# A minibinder against a fructose phosphotransferase

Our target is a gammaproteobacterial protein-N(pi)-phosphohistidine–D-fructose phosphotransferase: MIKLHISAVTACISGVAHTYMAATQLEKIAPSRNWQIKVETQGALGIENELQPDDIAQSDVVLLIHNTAIKMPERFEKCRCIEMDISQFLLNNNKLCQAVEKIMLRPQGTRVVLD

We start from a 94-residue minibinder: SDAAEEAFDDGMFEILRGPNDPFHAPYVPIIRSLEDQIAAETSGKKKAELKAQLAKVEAKTRPFNEKLHALFVILRNRSRARIKRQQARAAQQQ

The site centres on a target helix, largely hydrophobic at V16, A17, Y20 and M21 and charged at E27 and K28. Neighbouring target loops present I13, S14, L45 and E48. Two binder helices lie across this surface.

Every structure and binding outcome here is computed by a model, not measured. Each design modifies the template, our best design so far. Substitutions are always in the binder, and the residues they touch belong to the target.

## The central helix and its flanking loops

We begin with E58→L, H69→V and R76→M. E58 grazes I13, H69 hydrogen-bonds to Y20 and E48, and R76 binds E27 and the backbone of V39. Predicted affinity falls. L58 meets S14, while V69 and M76 both lie against Y20, but this packing apparently cannot replace the polar bonds.

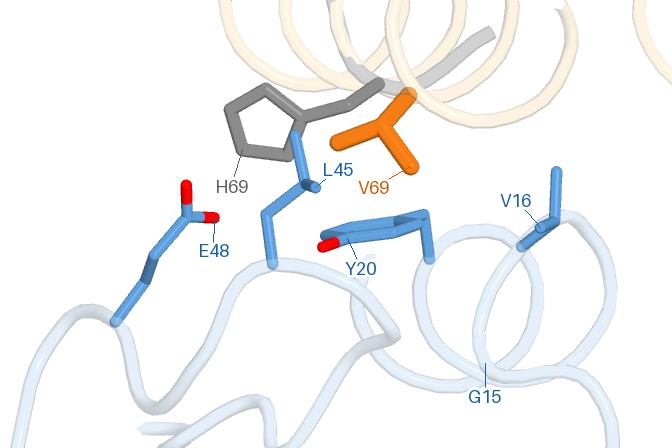
H69→V near target V16, Y20, L45 and E48, with the old side chain gray, the new one orange and the target blue. Each close-up shows one of several predicted models, with close polar atoms joined by dashes; the discussion ignores those that don't recur across predictions.

Next come E6→R, R17→V and R32→V. E6 forms a salt bridge with K28, R17 hydrogen-bonds to H18, and R32 rests on I13. The modelled interaction gets far weaker, and the binder cannot be placed reliably. Arginine facing target K28 may contribute through repulsion.

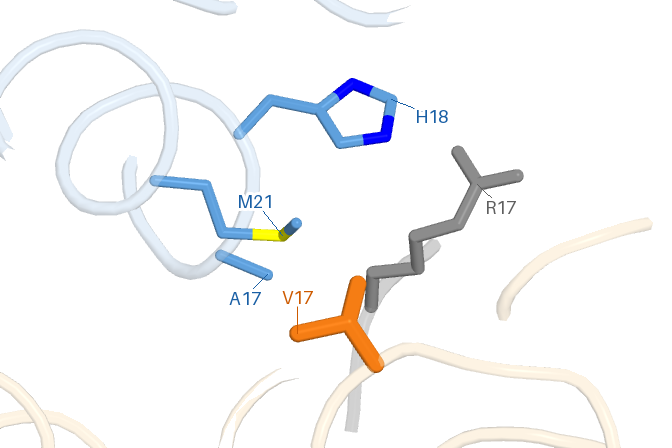
R17→V beside target A17, H18 and M21.

Now consider E66→L, H69→K and S79→D. E66 touches L45, H69 links Y20 and E48, and S79 skims T24 and K28. This is a far poorer predicted binder, with no dependable structure to tell us why.

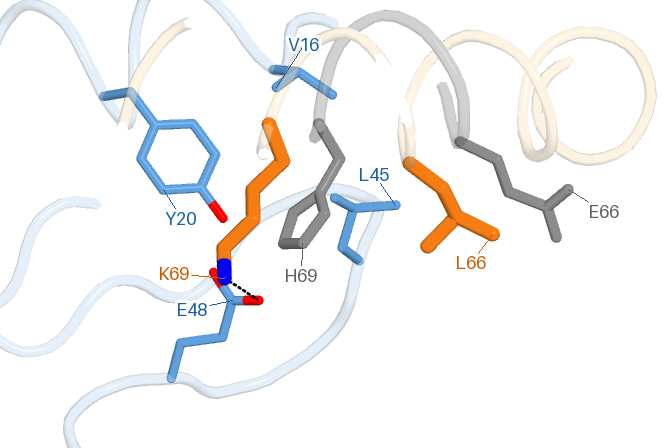
H69→K and E66→L near target Y20, L45 and E48.

R32→D, H69→R and F72→M alter the contact with I13, the link to Y20 and E48, and a ring covering V16, A17 and Y20. The design is predicted to bind more weakly. R69 gains a salt bridge to E48, but D32 leaves I13 and M72 leaves V16, so lost packing may outweigh the gain.

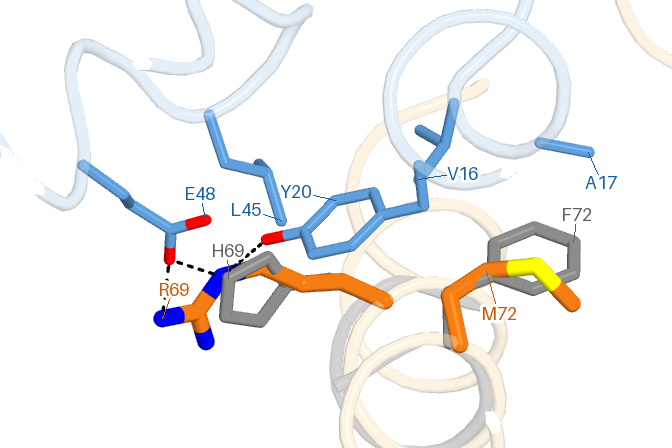
H69→R and F72→M among target V16, A17, Y20 and E48.

With G18→Q, R32→Q and N65→W, we change a glycine without a steady partner and residues touching I13 and V16, respectively. Predicted affinity drops. W65 covers S14 and V16, but Q32 hardly reaches I13 and binder R17 loses its hydrogen bond to H18. Either loss could matter.

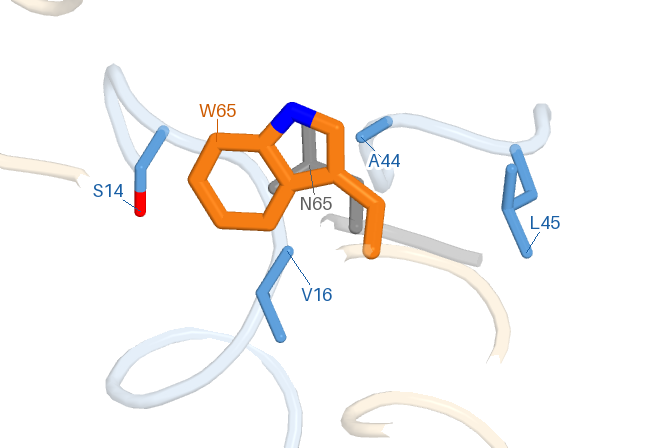
N65→W beside target S14, V16, A44 and L45.

## Around target E27, K28 and Y20

D10→P and L68→S replace a salt-bridge partner of K28 and a leucine at the edge of V16. Modelled binding becomes much weaker, leaving no trustworthy arrangement. Proline removes the charge and may disrupt the first helix, though the serine could also be responsible.

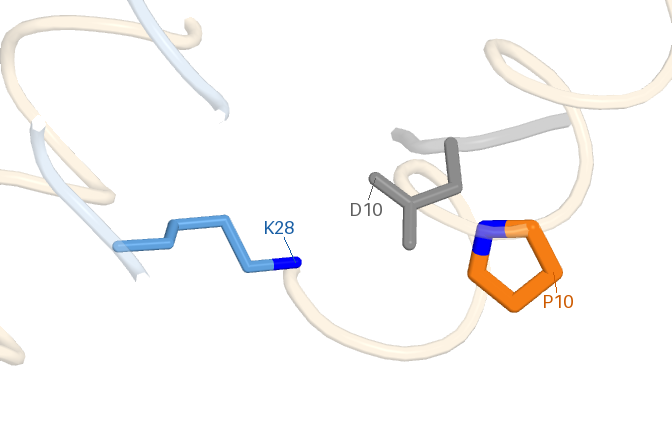
D10→P opposite target K28.

Take E66→H, I83→A and Q87→M. E66 lies against L45, I83 leans on E27 and K28, and Q87 brushes P31. Predicted affinity falls sharply, and the binder's position becomes uncertain. Alanine may be too small to cover the aliphatic stems of those charged side chains.

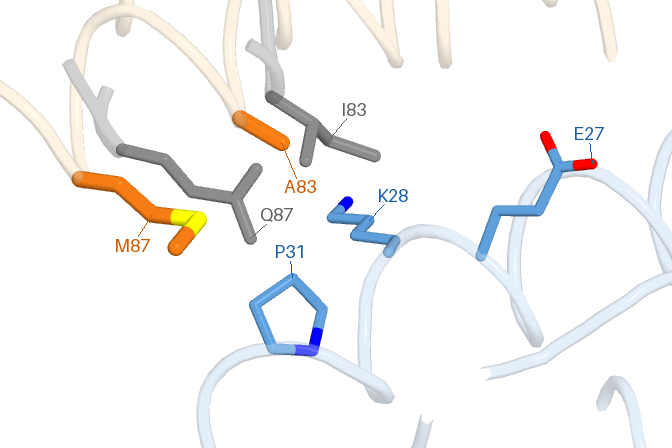
I83→A and Q87→M near target E27, K28 and P31.

Another design combines R32→Q, S79→Y and R80→Y. R32 contacts I13, S79 sits near T24 and K28, and R80 pairs with E27. It is predicted to bind far more weakly. No clear complex emerges; perhaps adjacent tyrosines crowd the site while removing a favourable charge.

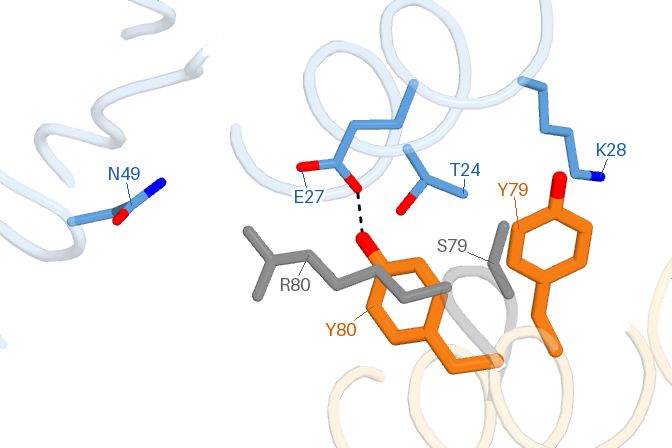
R80→Y and S79→Y near target T24, E27 and K28.

We turn to I31→A, R62→I and R76→K. I31 touches I13, R62 grazes A44 and L45, and R76 connects E27 with the V39 backbone. The result is a much poorer predicted binder whose contacts are unresolved. Lysine keeps the charge but may not span both partners as arginine does; shrinking I31 could also hurt.

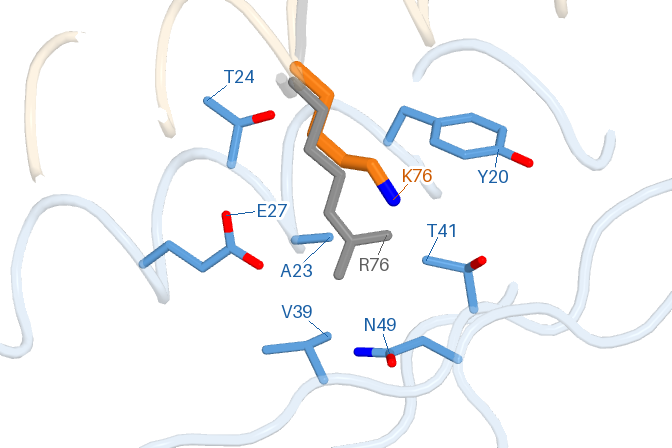
R76→K near target Y20, E27 and V39.

H69→R and F72→M now return on their own, replacing the rings beside Y20. Predicted affinity is essentially unchanged. R69 again pairs with E48, and M72 again misses V16. The comparison implicates R32→D in the earlier decline, and the template stays as it was.

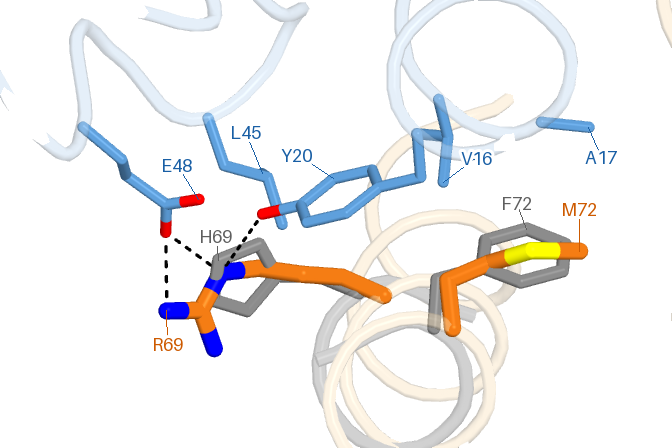
H69→R and F72→M around target V16, Y20, L45 and E48.

R76→N and I83→N change the arginine holding E27 and V39 and the isoleucine lying over E27 and K28. The modelled interaction weakens greatly, with no reliable placement. Asparagine is plausibly too short for the first role and too polar for the second.

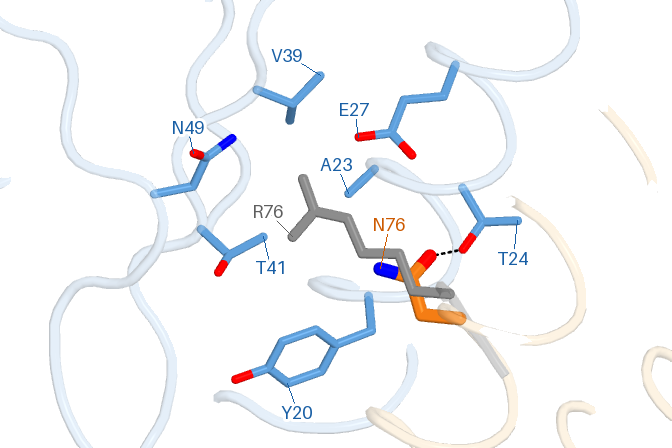
R76→N near target Y20, E27 and V39.

## From target S14 along the helix face

F13→M and V28→T replace a ring touching Y20, M21 and T24 and a valine against I13. Predicted affinity rises, and this becomes the template. M13 keeps M21 and T24, while T28 hydrogen-bonds to S14. Binder N65 also bonds to the S14 backbone, although binder R17 loses its bond to H18. A better hold on that loop may explain the gain, but neither substitution is tested alone.

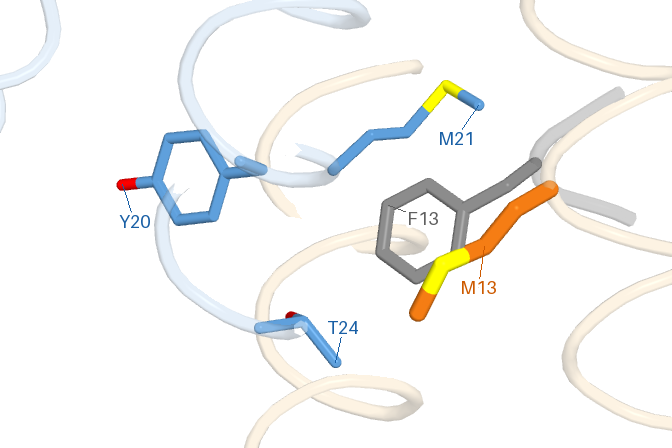
F13→M against target Y20, M21 and T24.

Onto this template go E14→W, R76→M and S79→W. E14 brushes M21, S79 brushes T24 and K28, and R76 engages Y20, E27 and V39. We get a far poorer predicted binder, without a credible pose. Methionine cannot make arginine's polar bonds, and the tryptophans may be too bulky.

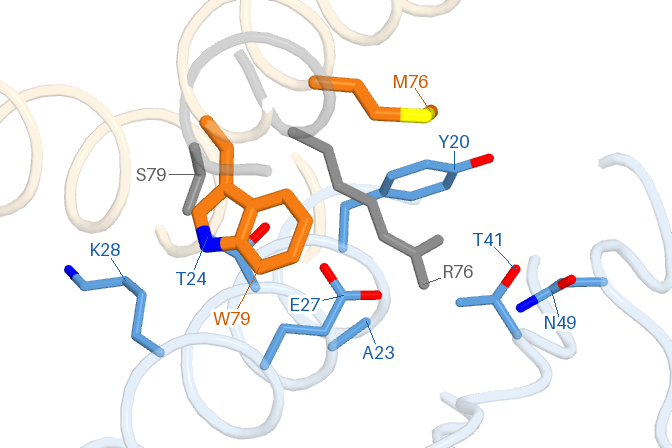
R76→M and S79→W, laid onto the earlier pose, near target Y20, T24, E27 and K28.

Next are R17→M, L68→I and H69→R. R17 lies along A17, H18 and M21, L68 meets V16, and H69 bonds to Y20 and E48. Predicted affinity falls steeply. M17 makes backbone hydrogen bonds with V16 and A17, I68 loses contact, and R69 holds L45 and E48 but not Y20. Binder D10 also loses its salt bridge to K28, suggesting that the binder sits differently.

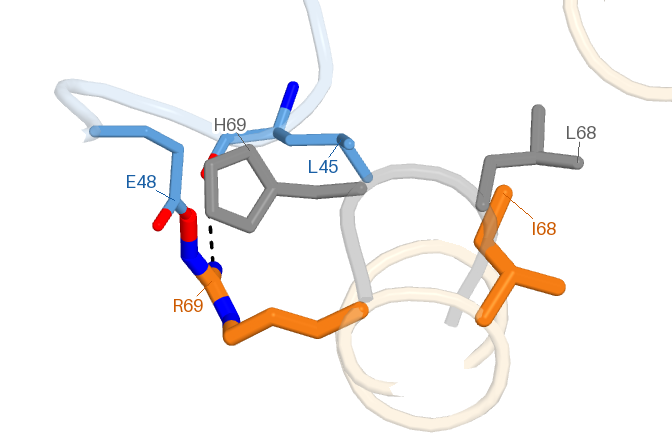
H69→R and L68→I near target L45 and E48, with the old binder laid onto the new pose.

At the same positions, with the same initial contacts, we have R17→K, L68→M and H69→R. This design is predicted to bind more tightly and becomes the template. K17 retains H18 and M21, M68 grazes V16, and R69 lies on Y20 and L45 while pairing with E48. Binder N20 now reaches A17. Since both designs carry R69, their difference lies at 17 or 68: a retained positive charge or an unbranched methionine may preserve the fit.

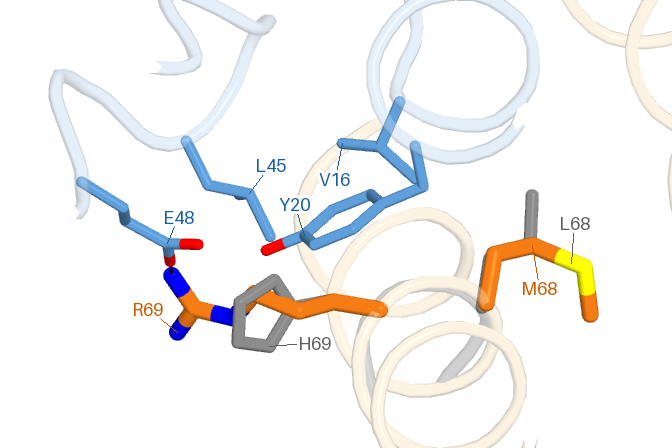
H69→R and L68→M among target V16, Y20, L45 and E48.

Then come P19→I, H24→Q and A40→K. Only H24 has steady contacts, touching S14 and G15 and bonding to the S14 backbone. The modelled interaction gets stronger, so all three carry forward. Q24 touches S14, while I19 and K40 stay off the target. Binder M68 and F72 settle against V16 and R69 bonds to the L45 backbone, although T28 and N65 lose their bonds to S14. The benefit may be indirect, perhaps from removing a helical proline.

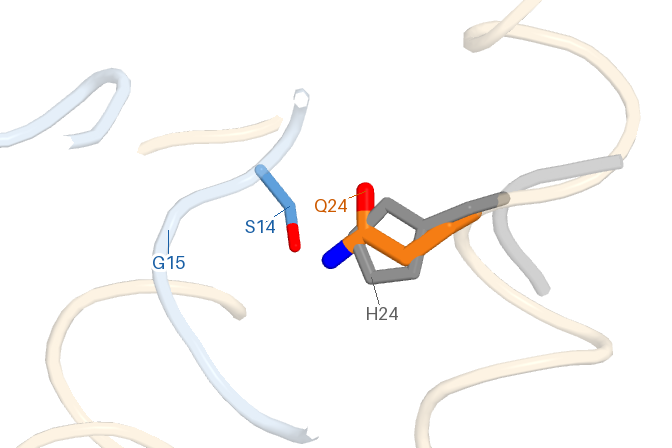
H24→Q beside target S14 and G15.

Consider K17→Q, N65→W and R69→I. K17 contacts A17, H18 and M21, N65 contacts V16 and L45, and R69 holds Y20, L45 and E48. Binding is predicted to be far weaker. The binder shifts, and none of the new residues keeps a steady contact. Losing the E48 salt bridge while adding bulk nearby may dislodge it.

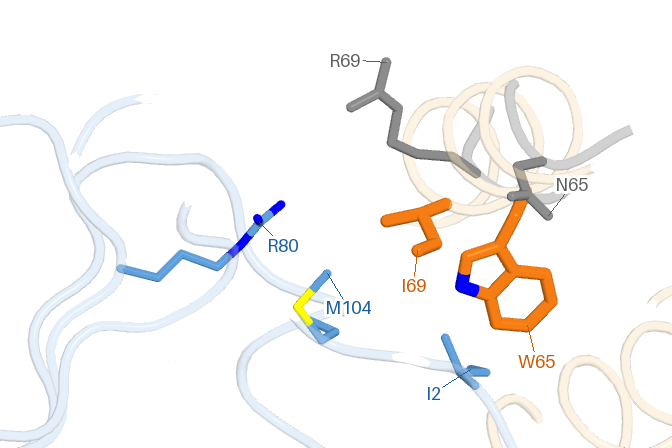
R69→I and N65→W with target I2, R80 and M104, the old binder laid onto the new pose.

## The whole interface

The best design carries F13→M, R17→K, P19→I, H24→Q, V28→T, A40→K, L68→M and H69→R. It is a far better predicted binder than the start, and its interface is modelled with confidence.

Its sequence is: SDAAEEAFDDGMMEILKGINDPFQAPYTPIIRSLEDQIAKETSGKKKAELKAQLAKVEAKTRPFNEKMRALFVILRNRSRARIKRQQARAAQQQ

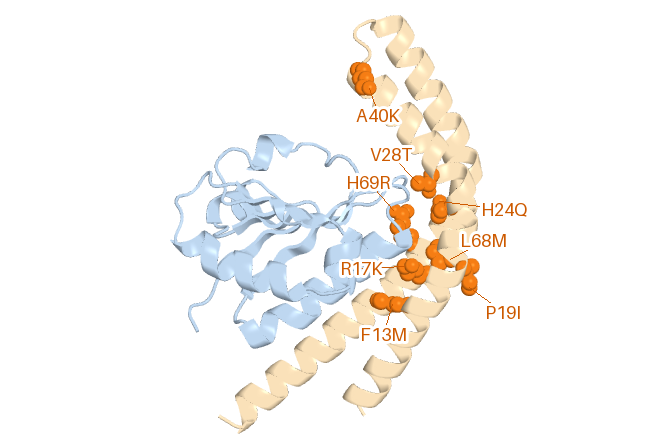
The final complex, with the target pale blue, the binder pale orange and substituted side chains as orange spheres.

What does this target want? At its charged patch, the predictions favour complementary charges: binder E6 and D10 for target K28, and binder R76 and R80 for target E27, with I83 lying over both. Every design replacing R76, even with lysine, loses predicted affinity, though always alongside other substitutions.

In the centre, they favour hydrophobic cover from binder M13, M68, F72 and V73 over target V16, A17, Y20 and M21. Long positive side chains suit its edges, with binder K17 along H18 and R69 reaching across L45 to E48. At the target's I13–S14 loop, they favour packing from binder I31 and R32 and modest polar residues at 24, 28 and 65.

The predictions argue against aspartate at binder position 32. More tentatively, because the substitutions come in groups, they disfavour proline at 10, aliphatic residues at 69, and large aromatics at 65, 79 or 80.